A tryptophan on one of the target's helices lies within the site in question, beside a short strand and a proline-bearing loop. The target is a YafQ family toxin from a type II toxin-antitoxin system of Pseudomonas, and the binder is a 64-residue minibinder. All structures and binding changes here come from computation, not from the lab.

Target sequence: MAKKPPKQAQNESPDPKRAALPRRVDYTAEFGKSWERHNRAGRSDMKAMREVMTMIWMGQPLPPSYRDHELRGEWEGTRECHVGGDFLLIYQATEREVVFVDLGTHSELFR

Starting binder: MKMTEEEARKEMEKILKKMKGKNAKELKEYLNELAELLEKNFDEETARRLQKEFFEGFLEIKDD

This is the structural model for those sequences.
Amino acid sequence: MAKKPPKQAQNESPDPKRAALPRRVDYTAEFGKSWERHNRAGRSDMKAMREVMTMIWMGQPLPPSYRDHELRGEWEGTRECHVGGDFLLIYQATEREVVFVDLGTHSELFR
Amino acid sequence: MKMTEEEARKEMEKILKKMKGKNAKELKEYLNELAELLEKNFDEETARRLQKEFFEGFLEIKDD
């Protein structure tokens, strides 16, 4: 379920990789629930998740191994990256803000 | 008014100690606290350098 991506005014920042100052961070309720579920289960690499989130917060391009890419369709305006295995992070980044939308396995996120 | 880089590093170290495996709410709060601190006290180039130092320290947090 797409939460709060700004679907219509993609405005944007003309050059997000040039975010000059640290952006602010927020997350959806669904992200928080998924975080707690995976953190408590202990089988997902939450350290790697925090590392990727911090890279995104800094505006640093993710290495190719993360396969970072835009999502299409109903998720348009968000991006997905692979934190490891089938553990995924869905997020949106604008000039002023990063919103972490959800995390989990492919089947959890796209059922 | 302006914080020195050394004072900022001390604040970043305190934040790093508080972030050990915490929940998403605390991660959000601490990253936003750091973003505000860097934005208020430093120019763009310095803020980015300190942000990178924070990330490198974050990677080194390995509680067993």

Every substitution is in the binder. Each mutant is made from, and compared with, the parent sequence, meaning the best design up to that point.

Q: Binder Asp63, in the tail, grazes target Lys47. Would tryptophan in place of Asp63 be a predicted gain or loss for binding?

A: A large loss. No reliable bound arrangement emerges. Losing an acid near a lysine may matter, but so faint a contact hardly explains it.

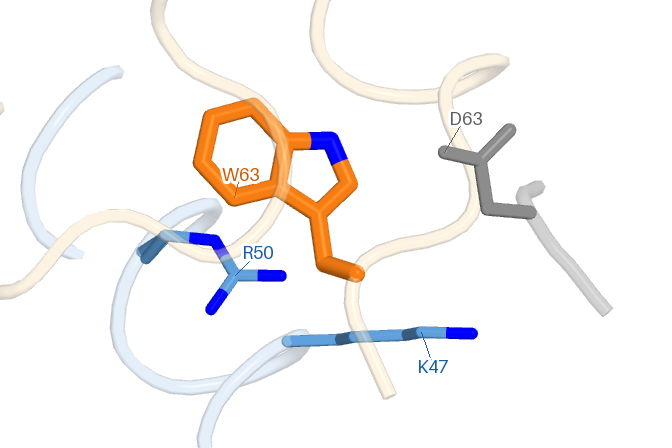
Tryptophan in place of Asp63 near target Lys47 and Arg50, with the old side chain gray, the new one orange and target residues blue. Throughout, dashed lines are the polar contacts of just the one model drawn; some don't hold up in repeat predictions, and the text doesn't count them.

Q: Arg48, on the binder's third helix, rests against target Ala19 and Ala20. Does methionine in place of Arg48 hurt predicted binding?

A: Yes, badly. The binder cannot be placed with confidence. Methionine keeps much of the length, so the missing charged tip may be responsible.

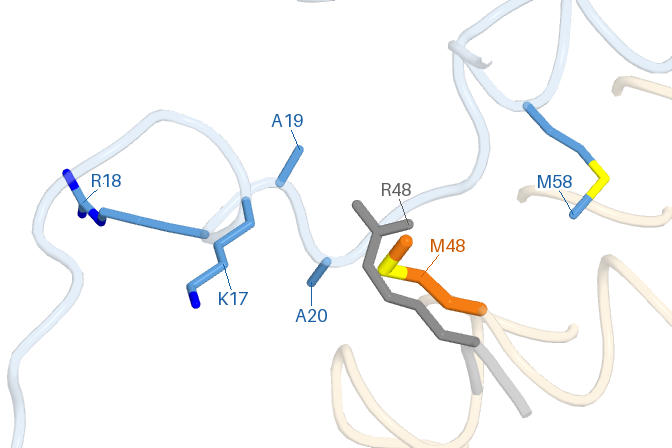
Methionine in place of Arg48, with target Ala19, Ala20 and Met58.

Q: Leu27, on the binder's second helix, touches target Met53. Would you expect phenylalanine in place of Leu27 to help engage the target?

A: Yes, it should help. The ring keeps Met53 and also reaches target Trp35 and Arg50, probably filling space that leucine leaves open. This mutant becomes the parent sequence.

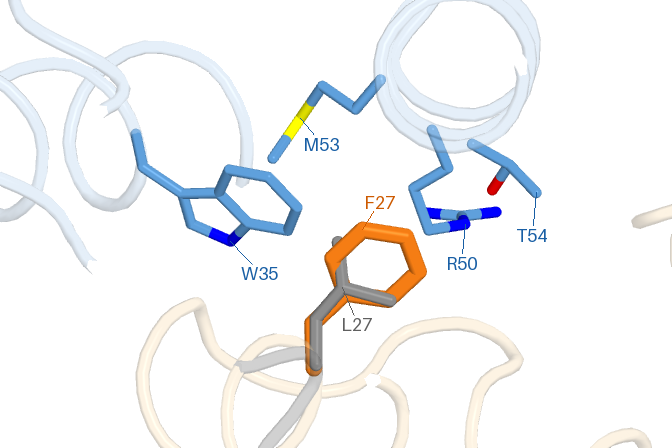
Phenylalanine in place of Leu27, with target Trp35, Arg50 and Met53.

Q: Neighbouring Glu26 has no lasting contact with the target. Does lysine in place of Glu26 make the modelled binder stickier?

A: No, far less sticky. No trustworthy complex forms in the prediction. Contacts offer no explanation, though reversing a charge could disturb the binder's own helix.

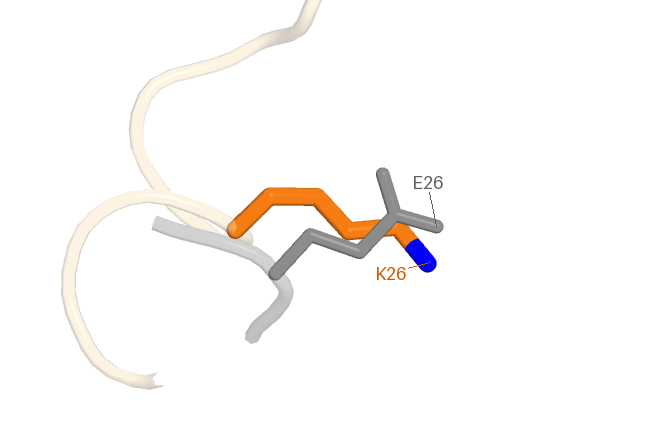
Lysine in place of Glu26, with no target residue near enough to draw.

Q: Binder Glu39 forms a salt bridge with target Arg24, and Lys52 brushes target Met58. Would glutamine in place of Glu39, with arginine in place of Lys52, be a predicted gain or loss?

A: A loss. Gln39 trades the salt bridge for packing and a backbone hydrogen bond with target Pro22, while Arg52 only skims target Met58 and Gln60. The lost charge pair is a plausible cause, but is not tested alone.

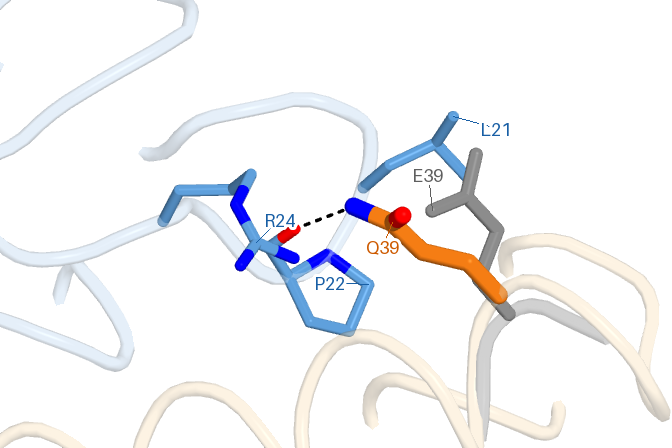
Glutamine in place of Glu39, with target Leu21, Pro22 and Arg24.

Q: Binder Lys28 lies along target Val25, Asp26 and Tyr27, pairing with the aspartate; Ala35 touches target Pro22 and Arg24. Do valine in place of Lys28 and serine in place of Ala35 hurt predicted binding?

A: No, they help. Val28 gives up the salt bridge but stays against Val25 and Tyr27. Ser35 hydrogen-bonds to target Trp57 and the backbone of target Arg23. Compact side chains seem to suit this close approach, though the credit cannot be divided. Both join the parent sequence.

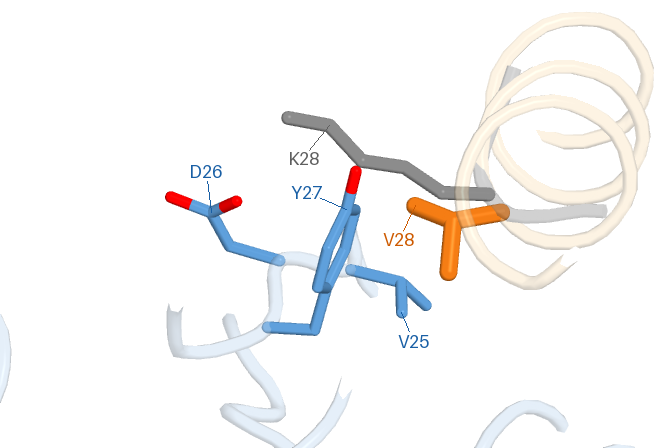
Valine in place of Lys28, with target Val25, Asp26 and Tyr27.

Q: Binder Phe27 meets target Trp35, Arg50 and Met53, Val28 meets target Val25 and Tyr27, and Glu39 now just grazes target Leu21. Would you expect leucine in place of Phe27, glycine in place of Val28 and isoleucine in place of Glu39 to help engagement?

A: No, they should hinder it greatly. Leu27 loses Trp35 and Gly28 scarcely reaches Val25. Ile39 settles against target Pro22, which apparently cannot offset the thinner packing.

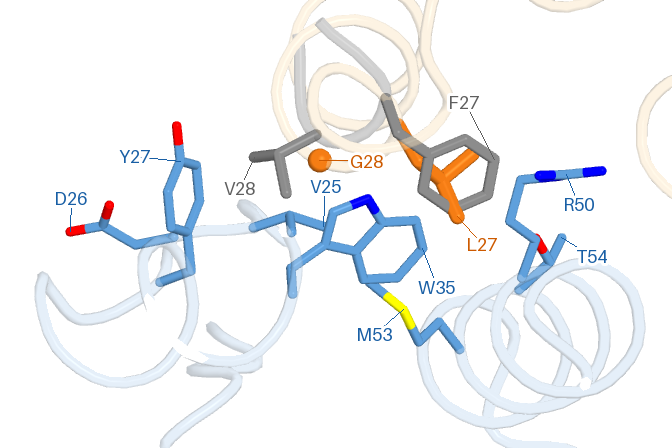
Leucine in place of Phe27 and glycine in place of Val28, with target Val25, Tyr27, Trp35 and Met53.

Q: Binder Asn23, Glu44 and Ile61 lightly touch target Trp35, Ala20 and Lys47, respectively. Do serine in place of Asn23, leucine in place of Glu44 and glutamine in place of Ile61 make the modelled binder stickier?

A: No, about equally sticky. Leu44 leans more firmly on Ala20 and the others stay marginal, suggesting tolerant edge positions. The parent sequence stays.

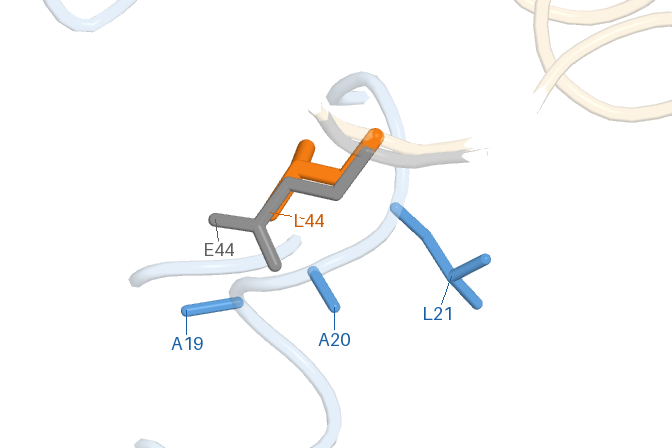
Leucine in place of Glu44, with target Ala19, Ala20 and Leu21.

Q: Binder Phe27 sits among target Trp35, Arg50 and Met53, Asn32 hydrogen-bonds to target Val25's backbone, and Asp63 now touches target Lys47 and pairs with Arg50. Would tyrosine in place of Phe27, phenylalanine in place of Asn32 and glutamine in place of Asp63 be a predicted gain or loss?

A: A large loss. Tyr27 hydrogen-bonds to target Thr54 and Arg50's backbone but leaves Trp35. Phe32 cannot bond to the strand, and Gln63 drops the salt bridge. Any of these could contribute.

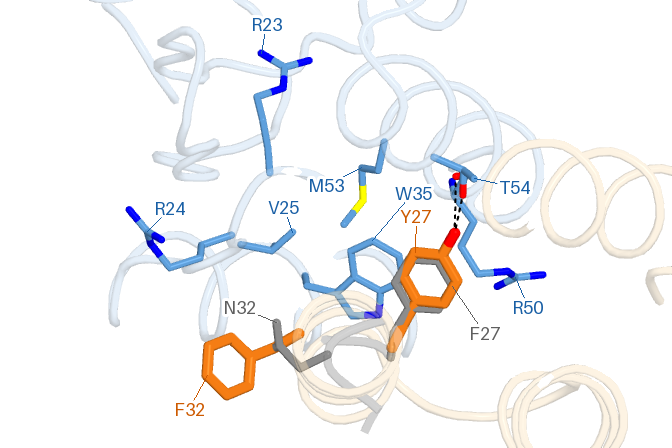
Tyrosine in place of Phe27 and phenylalanine in place of Asn32, with target Val25, Trp35, Arg50 and Thr54.

Q: Binder Asp63 lies against target Lys47 and Arg50. Does lysine in place of Asp63 hurt predicted binding?

A: Yes, it hurts. Lys63 keeps no regular contact, plausibly repelled by those positive neighbours. A preference for an acid would also fit the tryptophan and glutamine mutants.

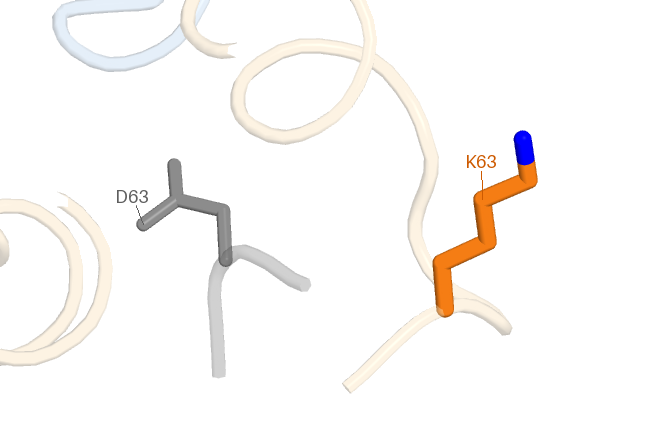
Lysine in place of Asp63, with no target residue near enough to draw.

Q: Binder Ser35 touches target Pro22 and hydrogen-bonds to target Arg23 and Trp57. Would you expect glycine in place of Ser35 to help engagement?

A: No, it should hinder it. Gly35 loses those bonds and hardly meets Pro22 or Trp57. The hydroxyl probably matters, and glycine may also loosen the helix.

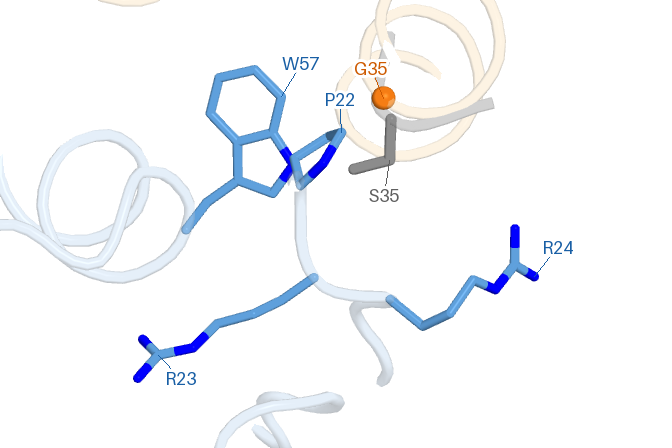
Glycine in place of Ser35, with target Pro22, Arg23 and Trp57.

Q: Phe55, on the binder's third helix, covers target Thr54, Met55 and Met58. Does leucine in place of Phe55 make the modelled binder stickier?

A: No, less sticky. Leucine touches the same residues, so the contacts leave this unexplained. A broad ring may simply cover the methionines better.

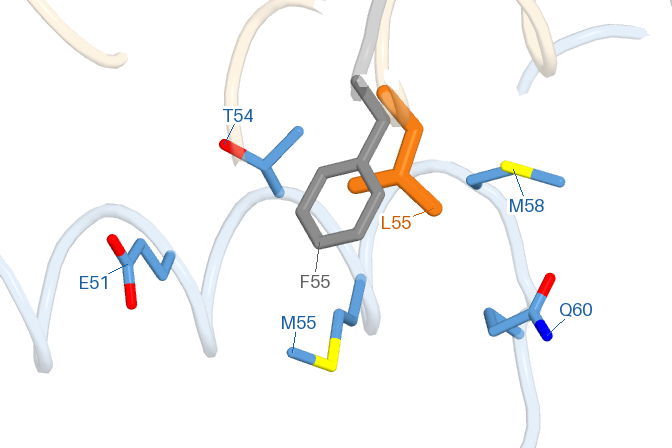
Leucine in place of Phe55, with target Thr54, Met55 and Met58.

Q: Binder Phe27 contacts target Trp35, Arg50 and Met53; Leu31, target Val25 and Trp57; and Phe55, target Thr54, Met55 and Met58. Would isoleucine in place of Phe27, with methionines in place of Leu31 and Phe55, be a predicted gain or loss?

A: A large loss. Ile27 loses Met53, although Met31 adds Met53 and Thr54, and Met55 of the binder adds target Gln60. Flexible chains may reach farther yet fit less snugly, and both rings are gone.

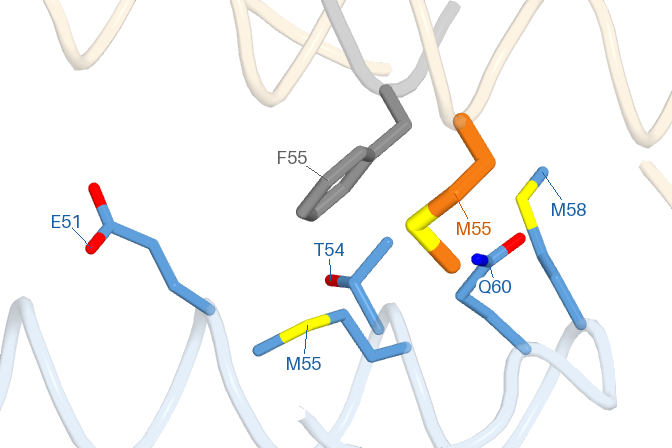
Methionine in place of Phe55, with target Thr54, Met55, Met58 and Gln60.

Q: Binder Ala47 grazes target Pro22, Lys52 now rests on target Met58, and Phe58 lies against target Arg50 and Glu51. Do valine in place of Ala47, leucine in place of Lys52 and arginine in place of Phe58 hurt predicted binding?

A: No, they help. Val47 nestles against target Leu21 and Pro22, and Leu52 against Met58 and Gln60, while Arg58 only skims Glu51. Added nonpolar packing is a likely reason, though no substitution is isolated. All three enter the parent sequence.

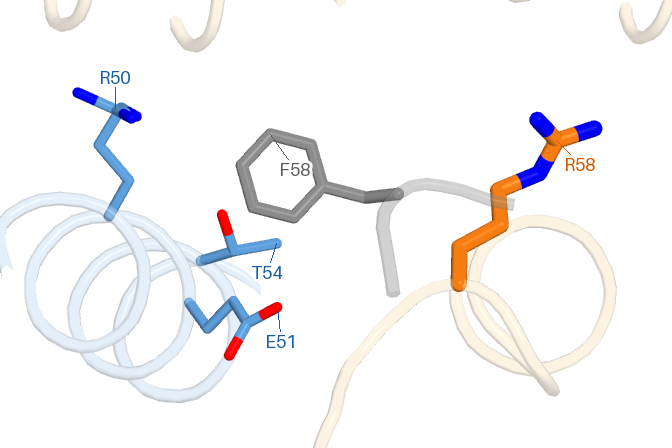
Arginine in place of Phe58, with target Arg50, Glu51 and Thr54.

Q: Binder Val28 still sits on target Val25 and Tyr27. Would you expect glycine in place of Val28, alone, to help engagement?

A: No, it should hinder it severely. Gly28 loses Tyr27 and nearly all contact with Val25. Lysine and valine both supply carbon here, whereas glycine probably leaves a gap and weakens the helix.

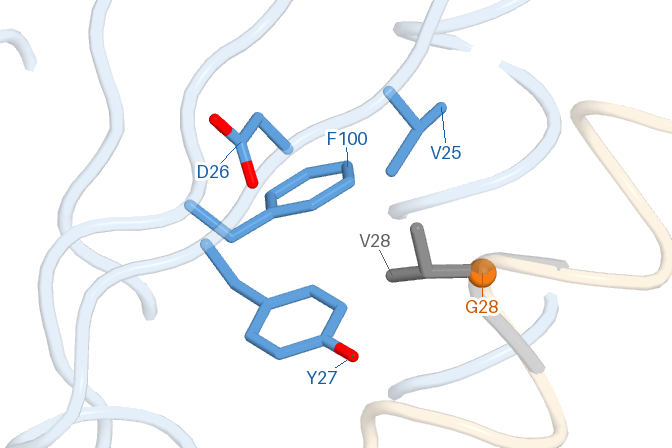
Glycine in place of Val28, with target Val25, Asp26 and Tyr27.

Q: Binder Lys25 brushes target Tyr27, Ser35 bonds to target Arg23 and Trp57, and Glu60 pairs with target Lys47 and bonds through its backbone to Glu51. Do arginine in place of Lys25, lysine in place of Ser35 and methionine in place of Glu60 make the modelled binder stickier?

A: No, much less sticky. Arg25 stays peripheral. Lys35 loses serine's hydrogen bonds and brings positive charge beside target Arg23 and Arg24, while Met60 exchanges its polar contacts for target Pro63. Binder Glu39 also loses a salt bridge to Arg24. These polar losses may together explain the drop.

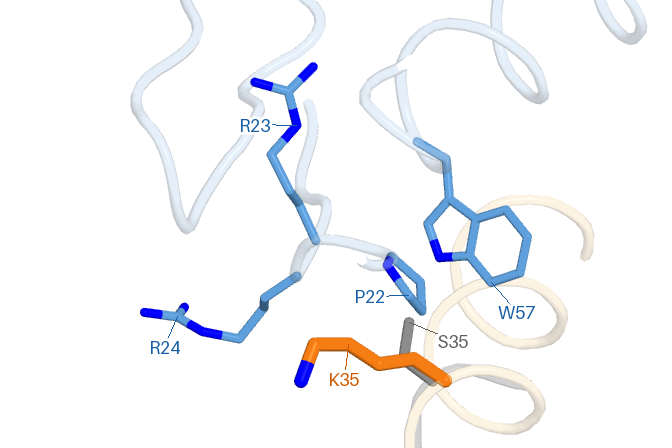
Lysine in place of Ser35, with target Pro22, Arg23, Arg24 and Trp57.

Q: Binder Leu31 touches target Val25 and Trp57, Leu34 also touches Trp57, and Val47 meets target Leu21 and Pro22. Would phenylalanine in place of Leu31, with methionines in place of Leu34 and Val47, be a predicted gain or loss?

A: A large loss. Phe31 extends to target Met53 and Thr54, Met34 keeps Trp57, and Met47 loses Leu21. Crowding around Trp57 is possible, but the contacts do not settle the cause.

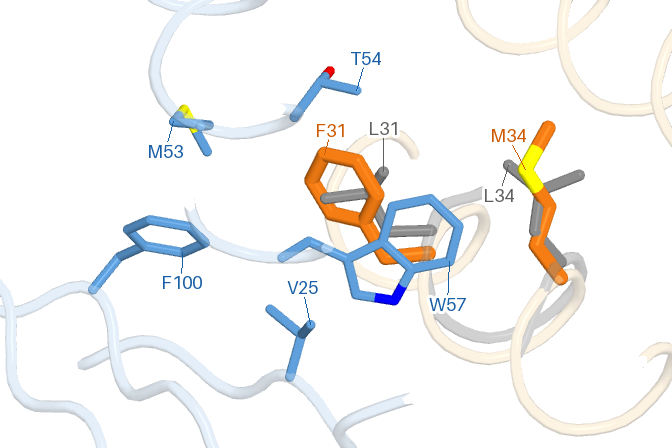
Phenylalanine in place of Leu31 and methionine in place of Leu34, with target Val25, Met53, Thr54 and Trp57.

The best design overall carries Phe27, Val28, Ser35, Val47, Leu52 and Arg58. It is predicted to bind far better than the starting binder, through a confidently modelled interface.

Final binder: MKMTEEEARKEMEKILKKMKGKNAKEFVEYLNELSELLEKNFDEETVRRLQLEFFEGRLEIKDD

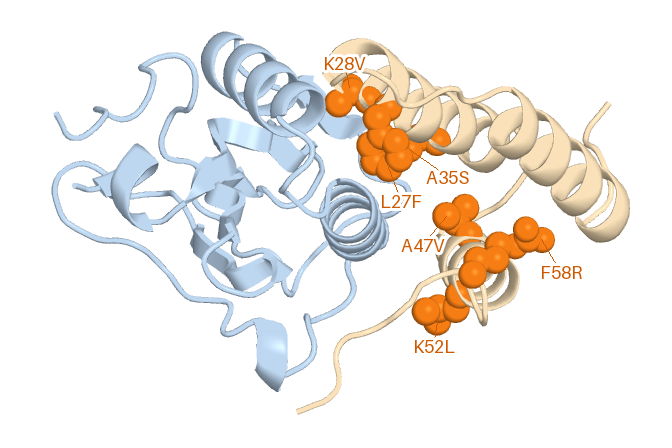
The final complex, with the target pale blue, the binder pale orange and side chains that differ from the start as orange spheres.

The predictions favor a binder that surrounds target Trp57 with leucines at 31 and 34, Phe55 and a small hydrogen-bonding serine at 35. They favor phenylalanine at binder position 27, among target Trp35, Arg50 and Met53. Against the target's strand, the best design uses compact Val28 and backbone-bonding Asn32. On evidence from combined substitutions, nonpolar side chains suit binder positions 47 and 52, and acids suit 39 and 60, facing target Arg24 and Lys47.

The predictions argue against glycine at binder positions 28 or 35, leucine at 55, and the tested replacements of Glu26, Arg48 and Asp63, however slight their contacts look. Mutants that enlarge Leu31 or Ser35 alongside other changes also fare poorly, so touching more of the target is no guarantee of better predicted binding.